# Varying a nanobody against a bacterial inorganic diphosphatase

Target sequence: MKPDLTSFLGQTVRVIVDRPLGSVHPRHADLVYPVNYGEVPGTVSGDGQPIDAYLLGWDVPMSGAEGVATAVIVRLDDREDKLAVVPPGSHWPDEEIMKAVWFQERYFRVRLLR

Starting nanobody sequence: QVQLVESGGGLVQPGGSLRLSCAASGFDVEDYQIYWVRQPPGKGLEWVSGIMWDRGYPIYADSVEGRFTIIRDNDKKMVYLQMTSLKTEDTAVYYCAKGDQGYREDESFYEGQGTQVTVSS

Backbone model:
């Protein structure tokens, strides 16, 4: 059962980065992460692992950050939705979020919830 | 039967324009992320442009932003790539693809023949 992530919208969340910006995908050596990517500790997603989150707006490799969950990235064809997490007070239109995550999300049927 | 067929490629001089077509059958293009990738001679695939299925937001690689425009025509089941200000580095075979069921590891899953764009003096 896929949890509803909309309760995170507008909330400050902590993200632990496991794929820092500039790191190489573990199964695709030619794929470099253009953004920091990680998980929200203490949560459970549809696969039993913590919820994954993109940190958008930090332009250096990070080990973690706190930010505002500004969107849910809903994958209609997958068991796991993702969060888009941004610095407090920053402005992120849907197009900019999708551009930042397109490297991975283009392979899915994706909708943004705000 | 799901199918995507690319066309519209050709030989063009630098600074020229072409419009590529992606004809879809077996599905409605507004229901999926649709995107263009290209394979330059002797290189791997690189993504070029995409269109988000809901609301139709266009997305572009930095190398083509401002020069290429992706267009979706839901009634005709077509996606187009309007290319302008073409450069020699745009020379490639262009493929369109449908985002569905997750990441694909094998570039051979692009089953169409693609359409050749050659930019040369």
């Amino acid at each position: 059962m896929k949890p509803d992530l909309t309760s995170f919208l507008g909330q400050t969340v902590r993200v632990i980065v496991d794929r820092p910006l500039g790191s190489v995908h573990p199964r695709h050596a030619d794929l470099v992460y253009p953004v920091n990517y990680g998980e929200v500790p203490g949560t459970v997603s549809g696969d039993g692992q913590p919820i994954d989150a993109y940190l958008l707006g930090w332009d250096v490799p990070m080990s973690g950050a706190e930010g505002v969950a500004t969107a849910v990235i809903v994958r209609l064809d997958d068991r796991e939705d993702k969060l888009a997490v941004v610095p407090p007070g920053s402005h992120w239109p849907d197009e900019e979020i999708m551009k930042a995550v397109w490297f991975q999300e283009r392979y899915f049927r994706v909708r943004l919830l705000r | 039967q799901v199918q995507l067929v690319e066309s519209g490629g050709g030989l063009v001089q630098p600074g020229g324009s072409l419009r590529l077509s992606c004809a879809a059958s077996g599905f409605d293009v507004e229901d999926y992320q649709i995107y263009w990738v290209r394979q330059p001679p002797g290189k791997g695939l690189e993504w070029v442009s995409g269109i988000m299925w809901d609301r139709g937001y266009p997305i572009y690689a930095d190398s083509v932003e401002g020069r290429f425009t992706i267009i979706r025509d839901n009634d005709k089941k077509m996606v187009y790539l309007q290319m302008t200000s073409l450069k020699t580095e745009d020379t490639a075979v262009y493929y369109c693809a449908k985002g569905d069921q997750g990441y694909r590891e094998d570039e051979s899953f692009y089953e169409g023949q693609g359409t050749q764009v050659t930019v040369s003096s």

The site on the diphosphatase centred on a helical stretch carrying D94, M98, K99, W102, R106 and Y107. It was bordered by a strand (V110 to L112) and by loops bearing H28, D30, D77 and R109.

All structures and outcomes here were computed rather than measured, with each effect judged by how a structure prediction model scored the interface. Every step started from the working design, the best nanobody up to that point.

## 1. P58K, G102F, E105L

Together, P58K, G102F and E105L underperformed the starting design in silico. Binder G102 had made a backbone hydrogen bond with target Y107, while the other two positions had little contact. A bulky ring may have disturbed that bond, but the variant could not be placed reliably, and the start was retained.

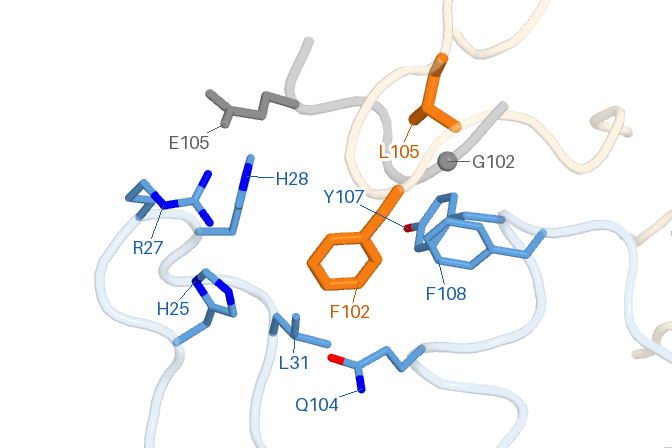
G102F and E105L near target H28 and Y107, with old side chains gray, new ones orange and target residues blue. Here and below, any dashes link polar atoms that lie close in one sampled model; a bond that most other predictions lack is treated as absent in the text.

## 2. Y57T, G99N, Y103W

The combination of Y57T, G99N and Y103W was inferior by the score and was dropped. Binder Y103 had rested against target H28 and Y107, G99 had grazed target R106 to F108, and Y57 had no stable contact. The new complex was too uncertain to show which change mattered.

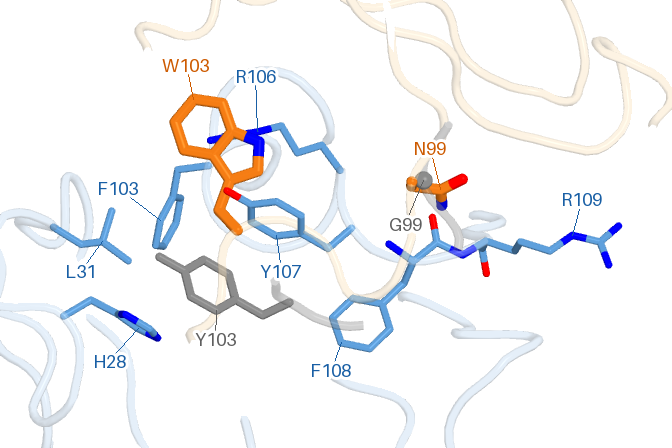
Y103W and G99N overlaid on the earlier pose, near target H28, R106 and Y107.

## 3. D54E, Y57F, P58K

With D54E, Y57F and P58K, the nanobody far outperformed the start in silico and became the working design. The longer E54 formed a salt bridge with target R111, which D54 had only brushed. F57, lacking tyrosine's hydroxyl, settled against target D94, E95 and M98, while K58 made no lasting contact. Added reach and nonpolar packing plausibly helped, though no change was tested alone.

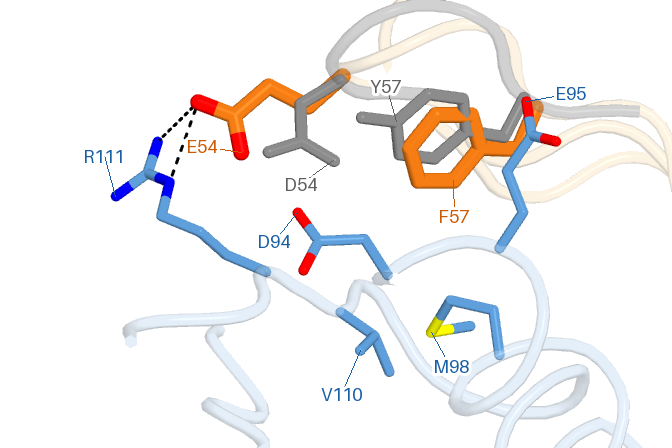
Y57F and D54E with target D94, E95, M98 and R111.

## 4. M52F, E54G, Q101G

M52F, E54G and Q101G gave a variant far inferior to the working design by the score, and it was set aside. Glycine at binder position 54 removed the carboxylate that paired with target R111. Phenylalanine replaced a flexible methionine fitted against target M98, V110 and R111. Either could have hurt, but no dependable pose emerged.

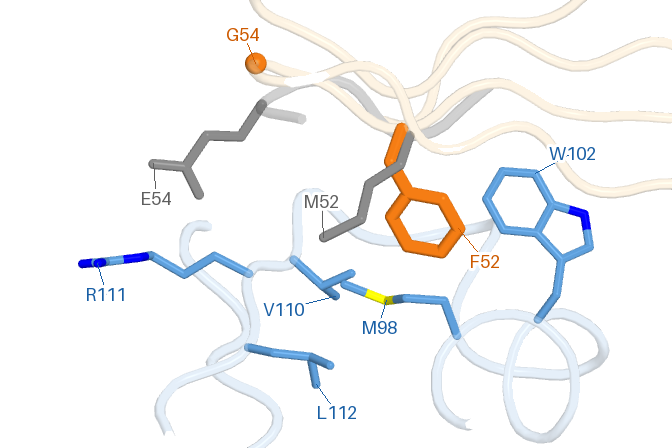
M52F and E54G with target M98, V110 and R111.

## 5. W53A

W53A alone outperformed the working design in silico and was carried forward. The tryptophan had lain against target L76, R109 and V110 and hydrogen-bonded to the V110 backbone, whereas alanine scarcely reached V110.

Its neighbours found new partners. Binder M52 left target V110 and R111 for K99 and W102, and binder E54 now met target M98 and L112. Removing the large ring may have let this loop sit better against the helix, so even a well-connected side chain can be worth trimming.

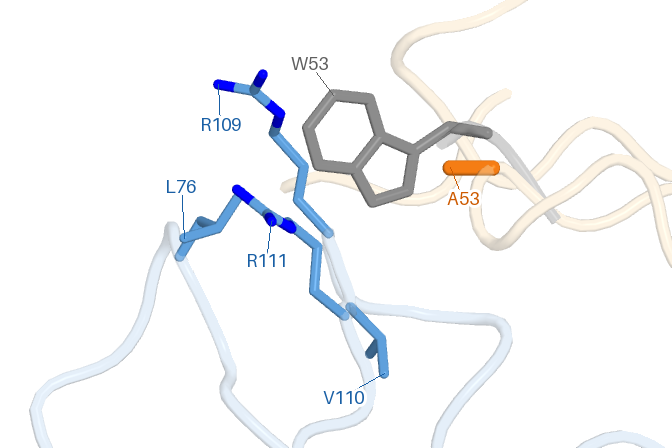
W53A with target L76, R109, V110 and R111.

## 6. M52F, E54G, Q101G

Applied with A53 in place, M52F, E54G and Q101G underperformed by a wide margin in silico and were not kept. Binder G101 preserved the backbone hydrogen bond to target D77, and F52 still met target M98 and W102, though not K99. G54 lost both the packing and the hydrogen bond to the target L112 backbone. That made position 54 a likely contributor, without isolating it.

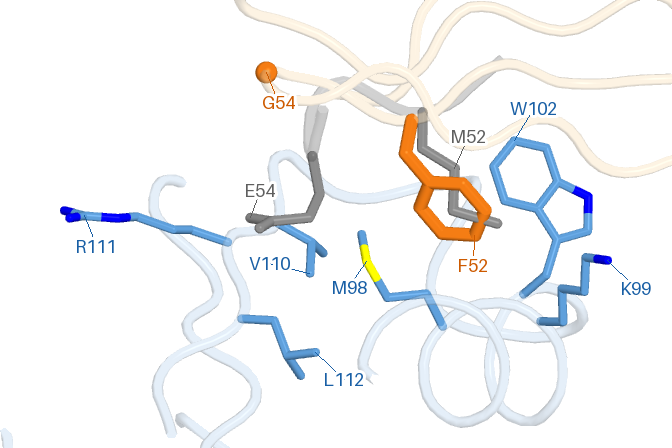
M52F and E54G with target M98, K99, W102 and L112.

## 7. Q33V, F57H, Y103N

The variant carrying Q33V, F57H and Y103N was far inferior by the score and was discarded. All three changes altered contacting side chains: Q33 had lain on target W102 and R106, F57 around target M98, and Y103 on target H28 and Y107. Without a trustworthy pose, their effects could not be separated.

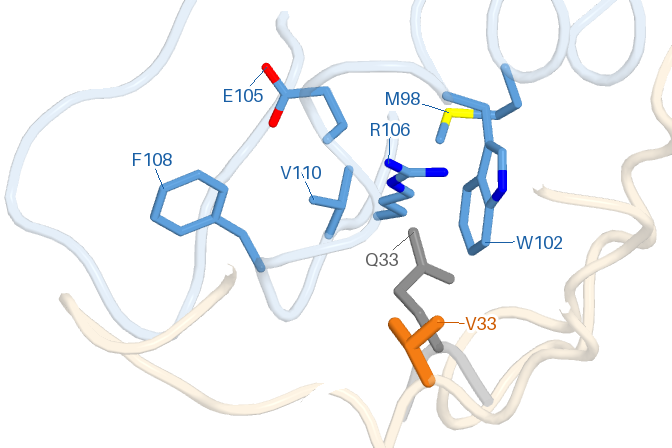
Q33V with target W102 and R106.

## 8. G99V

G99V heavily underperformed in silico, leaving the working design unchanged. The binder's glycine had lightly touched target D77 and R106 to R109. Valine probably needed more room or a different backbone shape, although its placement was uncertain. Light contact need not mean spare space.

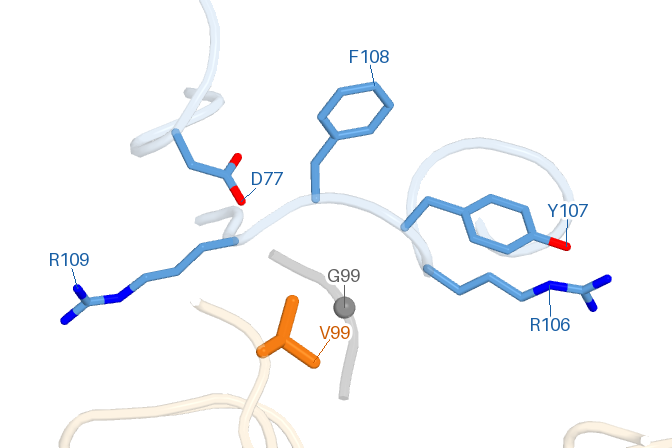
G99V with target D77, R106, Y107 and F108.

## 9. E105W

By the score, binder change E105W was far inferior, and it was rejected. The glutamate had only skimmed target R27 and H28, and the variant had no convincing pose. These contacts did not explain so large a loss.

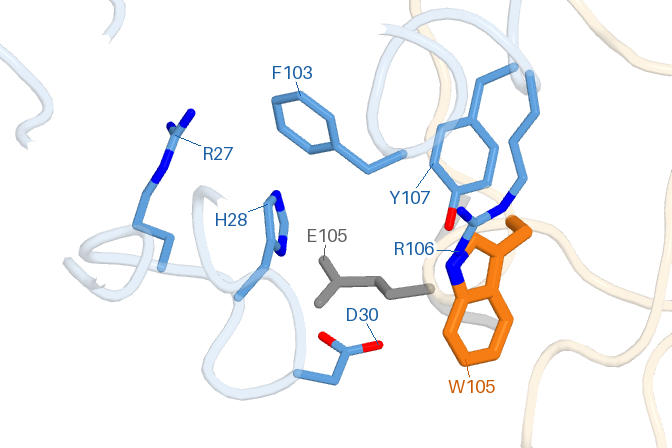
E105W overlaid on the earlier pose, near target R27, H28 and Y107.

## 10. Q33M

Q33M greatly underperformed in silico, so glutamine stayed. Binder Q33 had packed against target W102 and R106. Methionine is similar in size but lacks the amide, suggesting that polarity or precise shape mattered here. The modelled complex was too doubtful to confirm this.

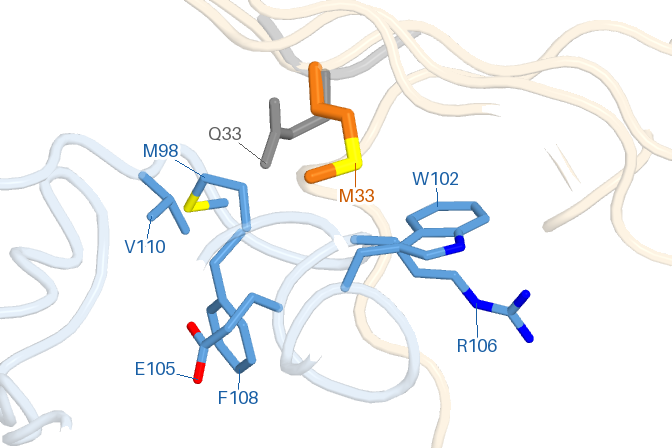
Q33M with target M98, W102 and R106.

## 11. Y35L, M52L, G99A

Y35L, M52L and G99A were jointly far inferior by the score and were abandoned. Binder Y35 had contacted target W102 and R106, and M52 had spanned target M98, K99 and W102. Leucine offers neither a flat ring nor methionine's reach, and even alanine may have crowded binder position 99. No reliable pose distinguished these possibilities.

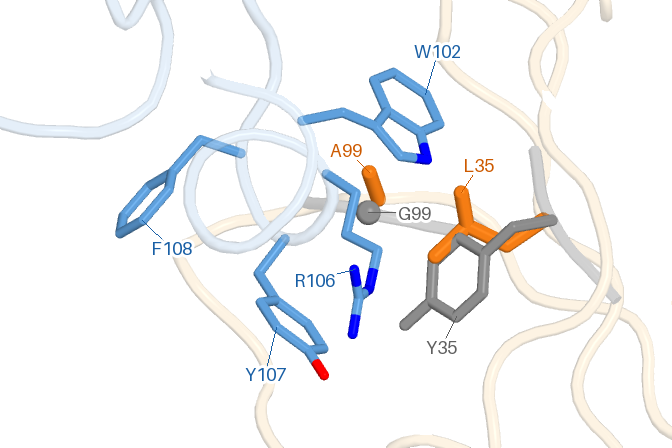
G99A and Y35L with target W102, R106, Y107 and F108.

## 12. Y103E

Y103E proved superior by the score and entered the working design. The tyrosine had leaned on target H28 and Y107 and hydrogen-bonded to D30, while glutamate merely grazed Y107. However, binder R104 gained packing with target H28, binder Q101 with target D77, and binder E105 gained a hydrogen bond to target Y107. As with W53A, losing an aromatic ring seemed to let neighbours engage.

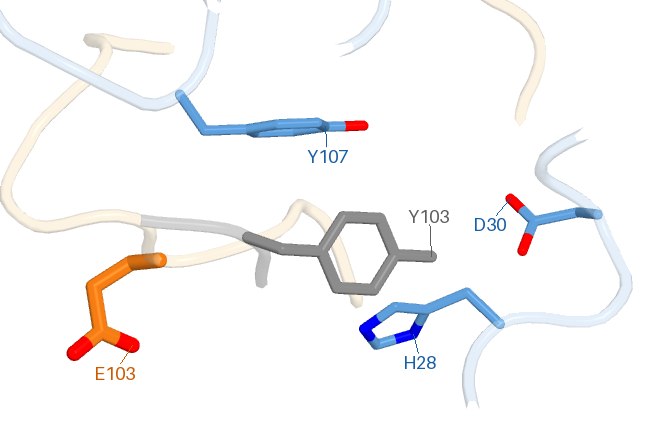
Y103E with target H28, D30 and Y107.

## 13. Q33K

Q33K sharply underperformed the new working design in silico and was dropped. Lysine would have brought a positive charge beside target R106, although no firm pose was obtained. Since neutral methionine also fared poorly, losing glutamine's particular fit was a likelier common cause than repulsion.

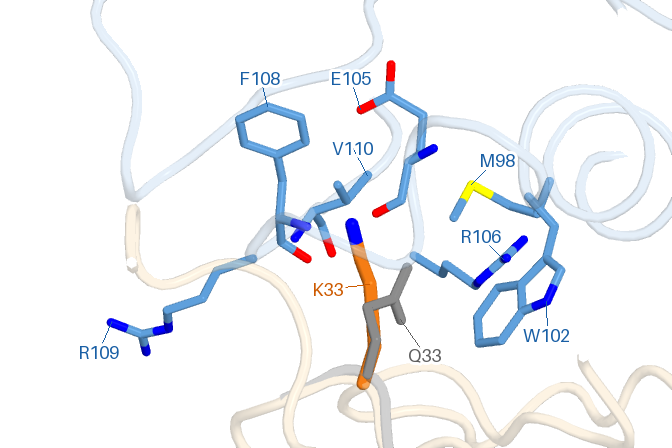
Q33K overlaid on the earlier pose, near target W102 and R106.

## 14. Q33D, E54L, R55E

Combining Q33D, E54L and R55E produced a design far inferior by the score, and it was not retained. Leucine could not supply E54's hydrogen bond to target L112, and R55E reversed the charge that had paired with target D94. With Q33 also replaced and the pose unresolved, no single cause stood out.

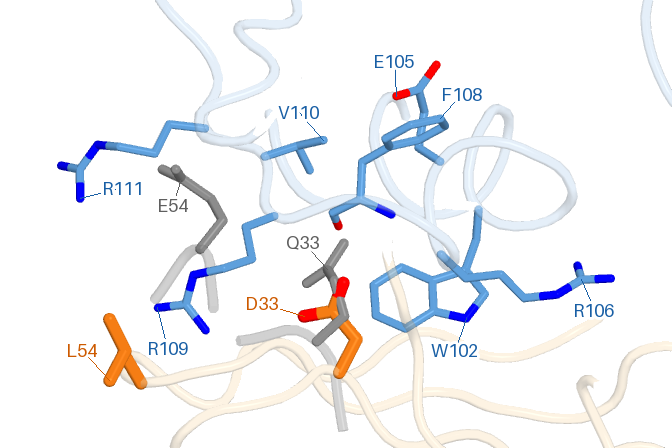
Q33D and E54L with target W102, R106 and R111.

## 15. E54F

On its own, E54F underperformed severely in silico, and glutamate remained. Binder E54 had nestled against target M98 and L112 while hydrogen-bonding to the L112 backbone. Phenylalanine cannot make that bond and may have been too bulky, though the variant could not be confidently positioned.

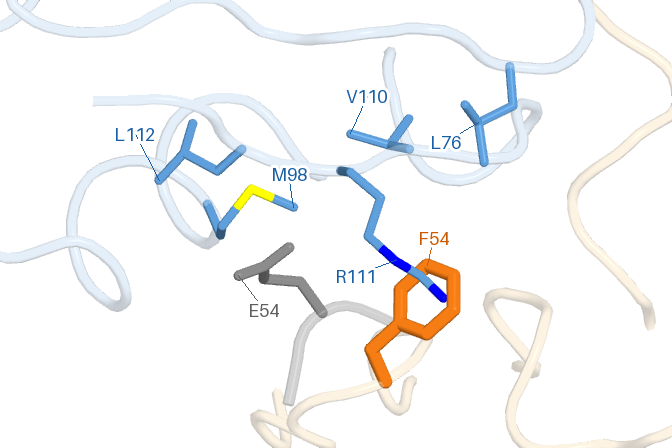
E54F overlaid on the earlier pose, near target M98, R111 and L112.

## 16. M52F, E103Y, R104F

M52F, E103Y and R104F together were inferior by the score and were not adopted. The restored binder Y103 met target H28, L31 and Y107, while F52 lost target K99. F104 still touched target H28 but gave up arginine's salt bridge with target D30 and hydrogen bonds to H28 and Y107. The added aromatic packing apparently did not repay these losses.

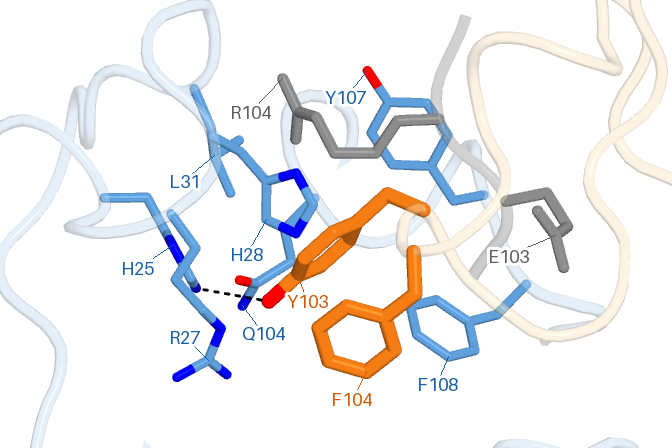
R104F and E103Y near target H28, L31 and Y107, with the old binder overlaid on the new pose.

## The resulting design

The best design carried W53A, D54E, Y57F, P58K and Y103E. It far outperformed the start in silico, and its interface was predicted with confidence.

Final sequence: QVQLVESGGGLVQPGGSLRLSCAASGFDVEDYQIYWVRQPPGKGLEWVSGIMAERGFKIYADSVEGRFTIIRDNDKKMVYLQMTSLKTEDTAVYYCAKGDQGEREDESFYEGQGTQVTVSS

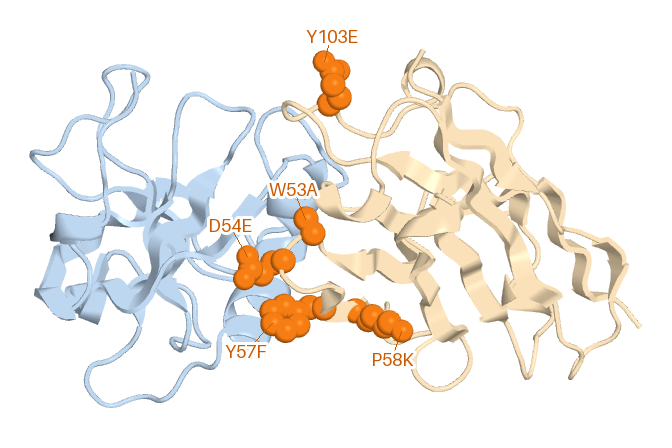
The final complex, with the target pale blue, the binder pale orange and side chains differing from the start as orange spheres.

## What the target wants from a binder

The predictions favored covering target W102 and R106 with binder Q33 and the aromatic Y35 and W47, and the patch around target M98 and K99 with nonpolar M52, F57 and I59. Around this core they favored polar anchors: binder E54 on the target L112 backbone, and arginines at 55 and 104 facing target D94 and D30. The binder backbone at 100 and 102 hydrogen-bonded to target Y107.

Alanine was preferred to tryptophan at binder position 53, and glutamate to tyrosine at 103. The predictions argued most clearly against replacing binder Q33, enlarging G99, or putting large aromatic rings in place of E54 or E105.